Mutating a nanobody against a DUF3892 domain-containing protein from Cytophagales

Target, the DUF3892 protein (possibly a single domain of it): MARRQVKCTTKDSMKEVTHVGGQDNYGIRFYESEPDAIHHIENGIHTYFTYADGHQAEVNVVIINGRKHLRTSSDGTTRNNLSKLPDC

Starting nanobody (VHH): QVQLQESGGGLVQPGGSLRLSCAASGSTSGINDGGWYRQAPGKQRELVAAIYPSGWTDYADSVKGRFTISRDNAKNTVYLQMNSLKPEDTAVYYCTAFNRALNKEYWGQGTQVTVSS

Backbone model:
Amino acid sequence: MARRQVKCTTKDSMKEVTHVGGQDNYGIRFYESEPDAIHHIENGIHTYFTYADGHQAEVNVVIINGRKHLRTSSDGTTRNNLSKLPDC
Amino acid sequence: QVQLQESGGGLVQPGGSLRLSCAASGSTSGINDGGWYRQAPGKQRELVAAIYPSGWTDYADSVKGRFTISRDNAKNTVYLQMNSLKPEDTAVYYCTAFNRALNKEYWGQGTQVTVSS
Repeated sequence: MARRQVKCTTKDSMKEVTHVGGQDNYGIRFYESEPDAIHHIENGIHTYFTYADGHQAEVNVVIINGRKHLRTSSDGTTRNNLSKLPDC
Repeated sequence: QVQLQESGGGLVQPGGSLRLSCAASGSTSGINDGGWYRQAPGKQRELVAAIYPSGWTDYADSVKGRFTISRDNAKNTVYLQMNSLKPEDTAVYYCTAFNRALNKEYWGQGTQVTVSS
């Protein structure tokens, strides 16, 4: 099990996240599809977070319009929104 | 198979500069991401710099503003320009290449960088 910082994303033409990338607490790089990251979260294989402006946010699985997505936990701002991360 | 060959390491005085090169050969068509790691004696290996297909670069805080990663895709070569070198930059530097489709990271053998008066 690793704790993975999501540092960048790949997005489709509709600006929806399709992949997440970054590095884990052991310094190992990762790049994986949203479905794979969802699988890792739901099965307790890895945990994921974002970090921006001194704030860390957990990445969770949510259901929007019947589909599973990755979203950061809300603090009332968009600072840790996955869509705000640079493209990988 | 991908082989990575580092060059450009050596001994340099504090405040000096070095440019590391990492040439990739073999089955390079699937290589997406480039990077440099370093390991000092008794320390864990750390990511120094990464470069992604989007052109985005990421750096360790300790090297920001001093090191620059770049890539020449025509030569299958990744570079690390290291300026304003400090004794704490002394380490073995490893280049890496990542194939996203195979989820596989390749590593060079390492090149020694020593910053000392």

The site combines target strands carrying Lys7, Cys8, Gln23 and Gly27 to Tyr31 with a loop running from Pro86 to Cys88. The nanobody's CDR2 lies against Lys7, Cys8 and that loop, CDR1 and CDR3 converge on the target's Arg29, and CDR3 also reaches Tyr31. Two framework residues, Tyr37 and Leu47, meet the target at Gly27 and Gln23. Both chains are numbered sequentially, not by an antibody scheme.

Every structure and every effect on binding here comes from a prediction model, and none is measured. Each trial mutates the parent sequence, meaning the best nanobody so far, and is judged against it.

1. Benchmarked against the parent sequence, the D33K variant ranks far lower for predicted binding. Asp33, in CDR1, only grazes the target's Arg29, yet with lysine there the model cannot place the nanobody reliably. Turning a negative charge positive beside an arginine plausibly introduces repulsion. Asp33 stays.

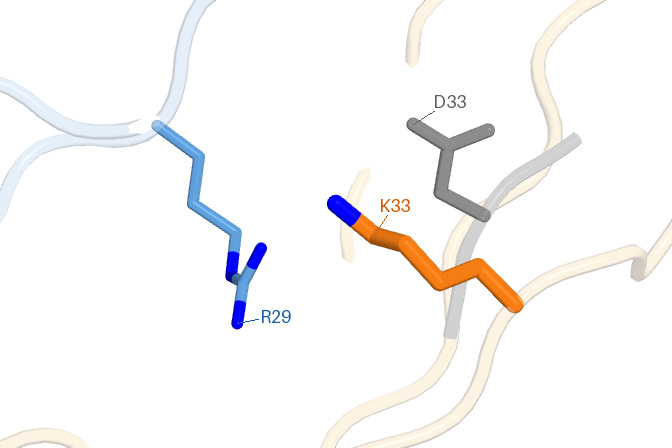
D33K beside the target's Arg29, with the old side chain gray, the new one orange and target residues blue. Only one of the repeated predictions is pictured each time, with dashes for its possible hydrogen bonds; only those that persist from model to model count as bonds in the text.

2. The T96R binder is predicted to bind much more weakly than the parent. Thr96, at the base of CDR3, hydrogen bonds to the target's Arg29, and the variant has no dependable docking arrangement. Arginine probably brings both too much bulk and a like charge to a spot that suits a small hydroxyl. Thr96 is kept.

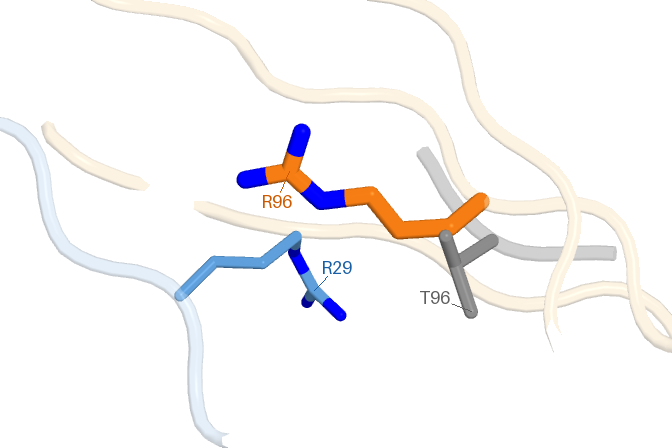
T96R with the target's Arg29.

3. Per the model, binding after G34E moves neither appreciably up nor down. The backbone of Gly34, in CDR1, hydrogen bonds to the target's Arg29, whereas the glutamate merely brushes that residue. An acid near an arginine is no guarantee of a salt bridge, and the parent keeps its glycine.

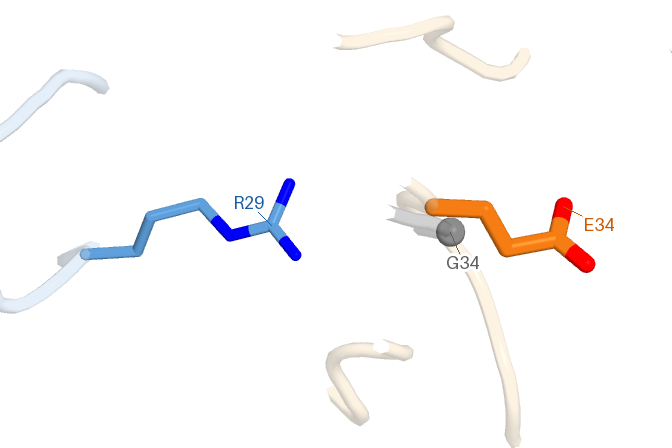
G34E with the target's Arg29.

4. N99T, in CDR3, favors binding in the prediction. Neither asparagine nor threonine maintains a contact with the target, so the interface does not explain the gain. A beta-branched side chain might steady the loop, but that is conjecture. N99T is carried forward.

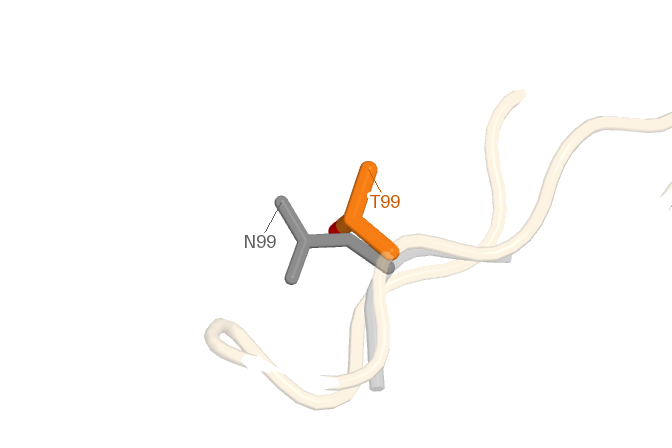
N99T, with no target residue near enough to draw.

5. Following F98Y, the nanobody is expected to bind about as strongly as before. Phe98, in CDR3, rests against the target's Tyr31. Tyrosine preserves that contact, leans on Arg29 too, and hydrogen bonds to the Tyr31 backbone. These additions bring no clear benefit here, and the parent retains Phe98.

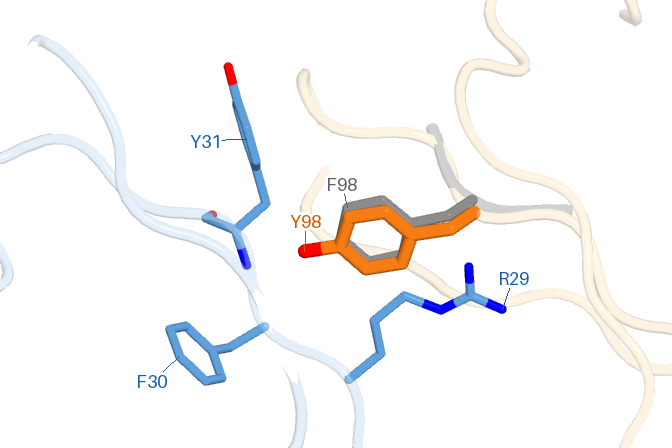
F98Y with the target's Arg29, Phe30 and Tyr31.

6. Set against the parent, K104Y ranks higher for predicted binding. This CDR3 position has no persistent target contact with either side chain. Nearby, however, the nanobody's Arg100 now lies against the target's Cys88, and its Asn103 hydrogen bonds to the backbone of Tyr31. The benefit therefore looks indirect, perhaps through a better-seated loop. K104Y joins the parent sequence.

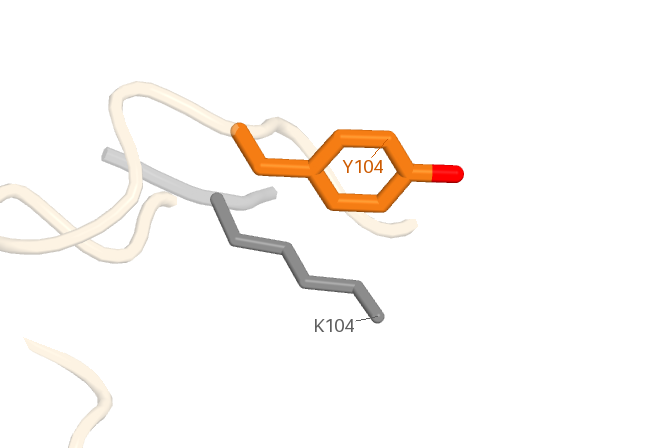
K104Y, with no target residue within drawing distance.

7. The S54T binder is predicted to bind about as strongly as the parent. Ser54, in CDR2, sits against the target's Asp87 and hydrogen bonds to its backbone. Threonine does both and also touches Cys88. The shared hydroxyl seems to be the useful feature, with the extra methyl simply tolerated. Ser54 stays.

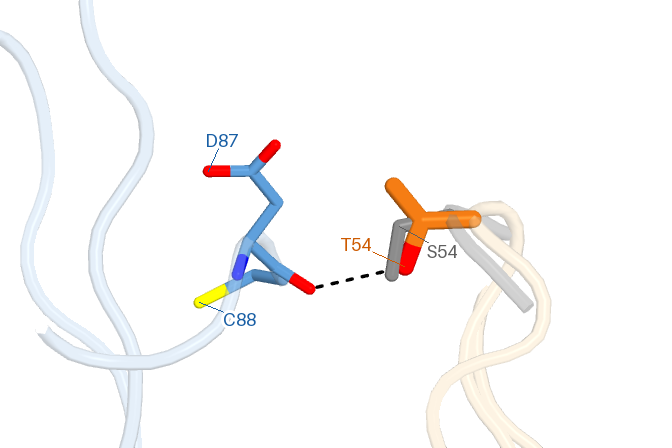
S54T with the target's Asp87 and Cys88.

8. Per the model, binding after P53R/W56Y moves upward. Both mutations are in CDR2. Arg53, like the proline, scarcely reaches the target's Cys88, and Tyr56 covers Lys7, Cys8 and Pro86 just as tryptophan does. The new contacts come from neighbors, with the nanobody's Tyr52 meeting Cys8 and its Asp58 lying against Lys7. The loop may settle more snugly, though neither mutation can be credited alone. Both are carried forward.

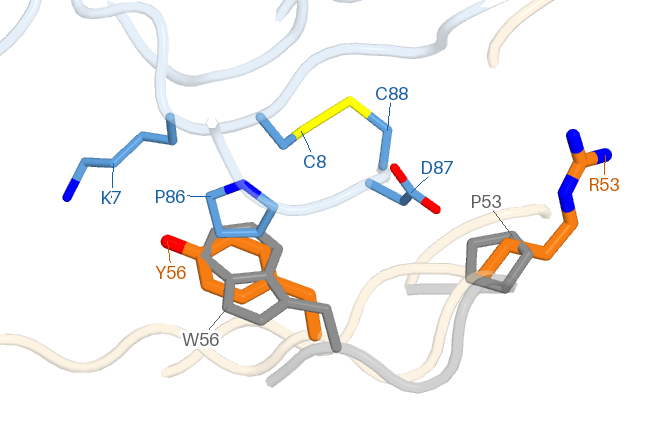
P53R/W56Y with the target's Lys7, Cys8, Pro86, Asp87 and Cys88.

9. G35P, in CDR1, disfavors predicted binding. Proline presses on the target's Arg29, which glycine only skims, and the pose shifts. The nanobody gains hydrogen bonds from Leu47 to Gly27 and from Asp58 and Tyr59 to Gln23, but loses those from Gly34 and Thr96 to Arg29 and from Tyr37 to Gly27. Proline's rigid backbone may suit this position poorly. Gly35 is retained.

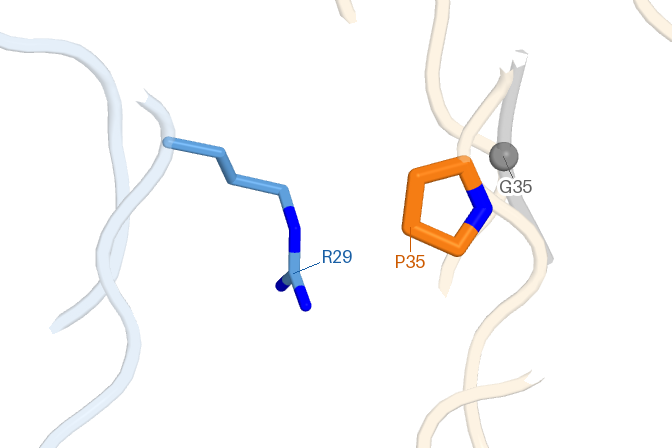
G35P with the target's Arg29, the parent laid onto the variant's pose.

10. Following F98V, the nanobody is expected to bind more weakly. In the current parent, Phe98 spreads across the target's Arg29, Phe30 and Tyr31, while valine hardly reaches even Arg29. The interface rearranges, trading three hydrogen bonds for an Asp33 salt bridge to Arg29 and new Tyr37 contacts with Ile28 and Arg29. These apparently cannot replace the broad face of a ring, and Phe98 stays.

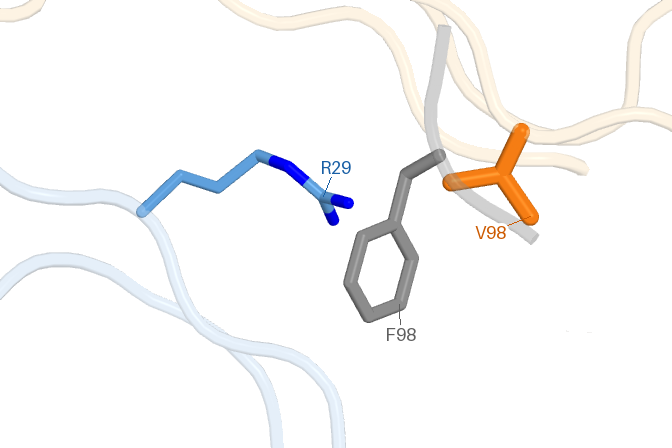
F98V with the target's Arg29, the parent superposed on the variant's pose.

11. Compared with the parent, Y52R ranks far lower for predicted binding. Arginine still contacts the target's Cys8 and Cys88, as this CDR2 tyrosine does, but the nanobody's Tyr56 loses its hold on Lys7 and Cys8. A flexible cation is probably a poor substitute for a ring against two cysteines, especially near Lys7. Tyr52 is kept.

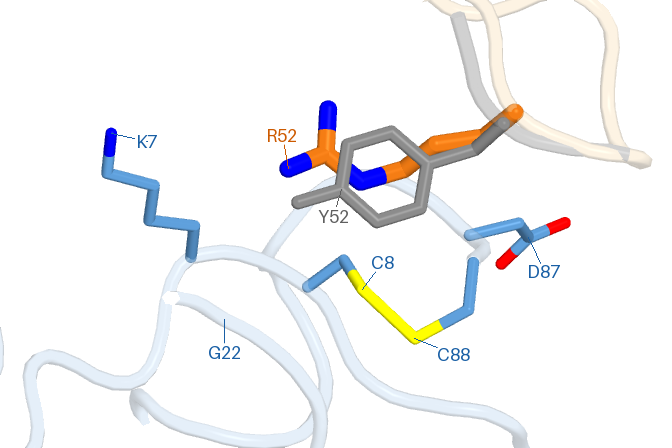
Y52R with the target's Lys7, Cys8, Gly22, Asp87 and Cys88.

12. The G34L/G35R binder is predicted to bind much more weakly than the parent. The two CDR1 glycines lie by the target's Arg29, Gly34 hydrogen bonding to it, and without them the model finds no convincing complex. Crowding and charge repulsion are both plausible. The tolerance of glutamate at 34 casts suspicion on Arg35, but the two mutations are not separated. Neither is adopted.

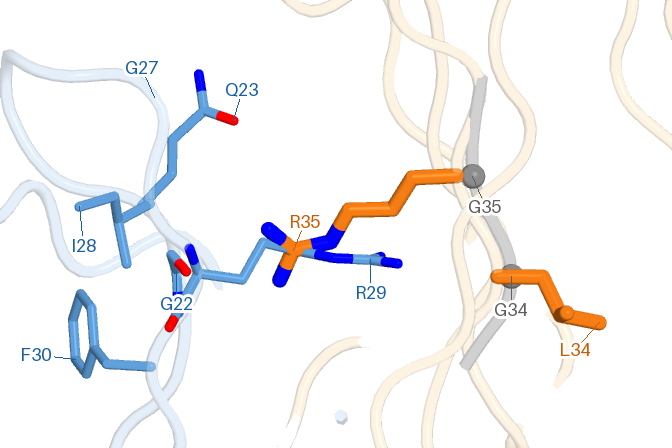
G34L/G35R with the target's Gly22, Gln23 and Gly27 to Phe30, the variant laid onto the parent's pose.

13. Per the model, binding after A97R moves downward. Ala97, in CDR3, has only a glancing contact with the target's Arg29. The arginine finds no lasting partner on the target, and the hydrogen bond from neighboring Thr96 to Arg29 disappears, suggesting a disturbance at the base of the loop. Ala97 stays.

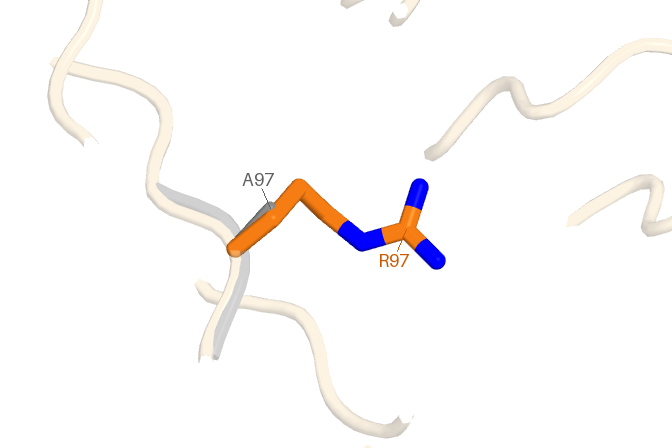
A97R, with no target residue close enough to show.

14. F98Y, now made in a parent that also carries P53R, W56Y and K104Y, favors predicted binding. Tyrosine keeps the ring against the target's Arg29 and Tyr31 but gives up Phe30. The framework resettles: Tyr37 touches Ile28 and moves its hydrogen bond from the Gly27 backbone to that of Arg29, while Leu47 pairs with Gly27 backbone to backbone. Hydrogen bonds from Gly34 to Arg29 and Ser54 to Cys88 are lost. Since this mutation is neutral in trial 5, its value seems to depend on the surrounding sequence. It is carried forward.

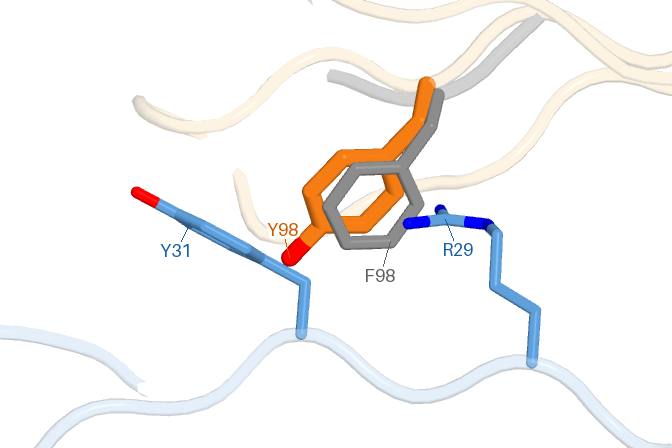
F98Y with the target's Arg29 and Tyr31, the parent laid onto the variant's pose.

15. Following Y98S, the nanobody is expected to bind more weakly. Serine hydrogen bonds to the target's Arg29 but cannot cover Arg29 and Tyr31 as the ring does. Asp33 gains a salt bridge to Arg29 and Ser54 a hydrogen bond to Cys88, without making up the difference. A hydroxyl alone appears insufficient, and Tyr98 stays.

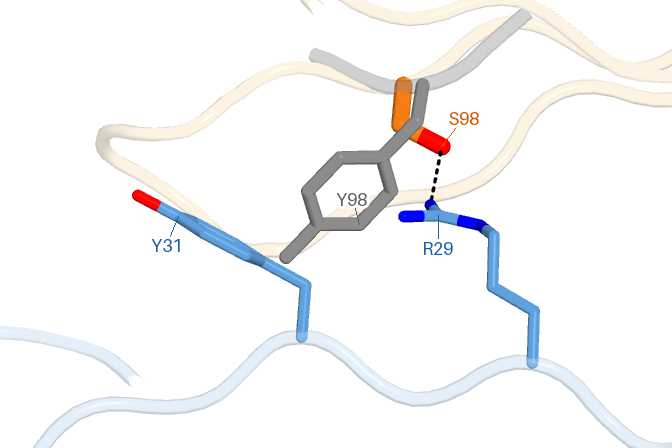
Y98S with the target's Arg29 and Tyr31.

16. Benchmarked against the parent, Y56F/Y98E ranks far lower for predicted binding. Phe56 preserves the contacts with the target's Lys7, Cys8 and Pro86, and Ser54 gains a hydrogen bond to Cys88. Glu98 forms a salt bridge with Arg29 but abandons Tyr31. Losing the ring at 98 is the likelier cause, although a cost from removing the hydroxyl at 56 cannot be excluded. Both tyrosines remain.

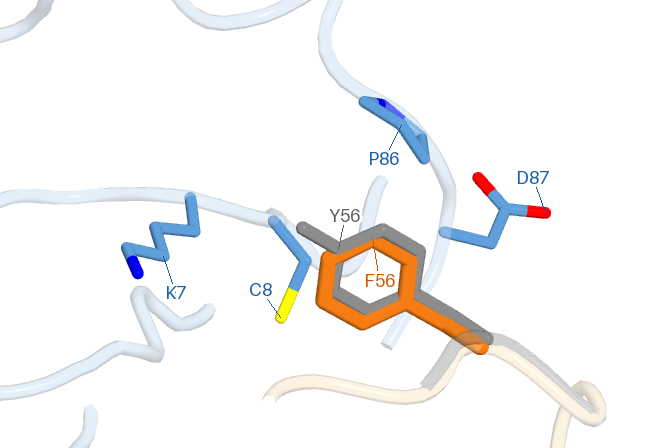
The Y56F mutation with the target's Lys7, Cys8, Pro86 and Asp87.

17. The Y98N binder is predicted to bind much more weakly than the parent. Asparagine, like serine, exchanges the ring's contacts with the target's Arg29 and Tyr31 for a hydrogen bond to Arg29. That again argues for an aromatic residue, though these contacts leave it unclear why asparagine fares worse than serine. Tyr98 is retained.

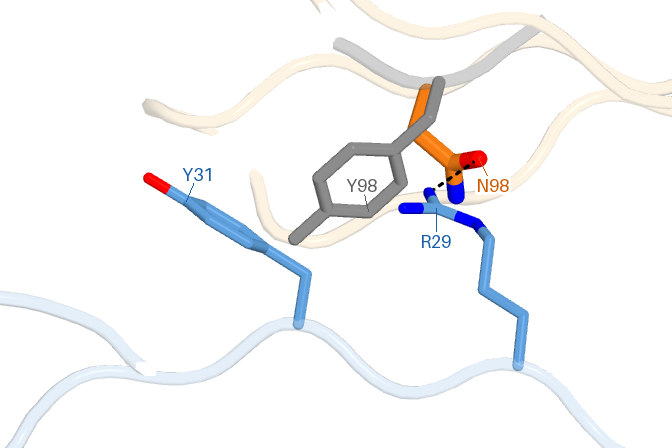
Y98N with the target's Arg29 and Tyr31.

18. Per the model, binding after R100S moves sharply downward. Arg100, in CDR3, lies along the target's Tyr31, hydrogen bonds to it and also bonds to the Cys88 backbone. Serine holds on to neither, and the nanobody's Tyr98 loses Tyr31 as well. New polar contacts from Asp33 and Ser54 do not compensate. The long arginine seems to tie strand and loop together while supporting Tyr98, and it is kept.

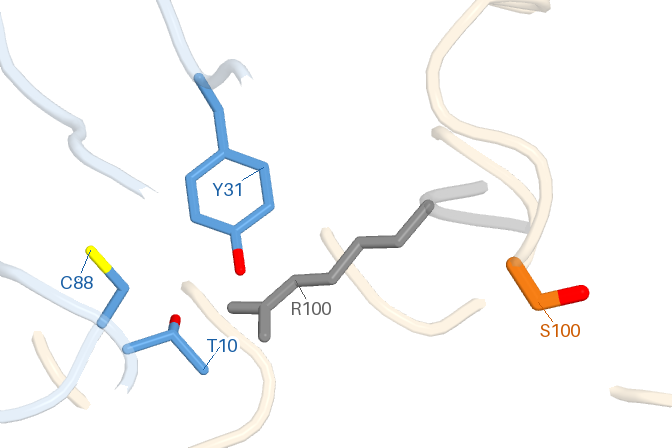
R100S with the target's Thr10, Tyr31 and Cys88.

The best design overall comes from trial 14 and carries P53R/W56Y/F98Y/N99T/K104Y. It ranks far above the starting nanobody for predicted binding, and the model is confident of its interface.

Final nanobody: QVQLQESGGGLVQPGGSLRLSCAASGSTSGINDGGWYRQAPGKQRELVAAIYRSGYTDYADSVKGRFTISRDNAKNTVYLQMNSLKPEDTAVYYCTAYTRALNYEYWGQGTQVTVSS

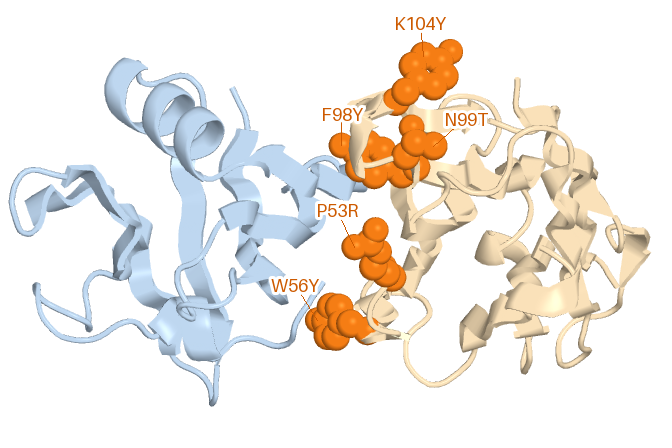
The whole final complex, with the target pale blue, the nanobody pale orange and side chains that differ from the start as orange spheres.

On this target, the predictions favor a binder that covers Arg29 and Tyr31 with an aromatic ring at position 98, preferably tyrosine in the final background. They also favor arginine at 100 to link Tyr31 with Cys88, and Glu105 supplies a salt bridge to Arg29. In CDR2, the preferred arrangement has tyrosine at 52 against the two cysteines, an aromatic at 56 over Lys7, Cys8 and Pro86, and serine or threonine at 54 for the Asp87 backbone. Asp58 pairs with the target's Lys7, and Tyr37, Leu47 and Tyr59 hold Gln23 and the Gly27 to Arg29 strand, although these positions, like 105, are never varied. Thr99 and Tyr104 are favored without steady contacts of their own.

The predictions disfavor new positive side chains around the target's Arg29, at binder positions 33, 96 and 97, and likewise arginine at 52. Position 35 is best left as glycine. Shortening Arg100 is costly in the model, as is replacing the ring at 98, even when the replacement gains a hydrogen bond.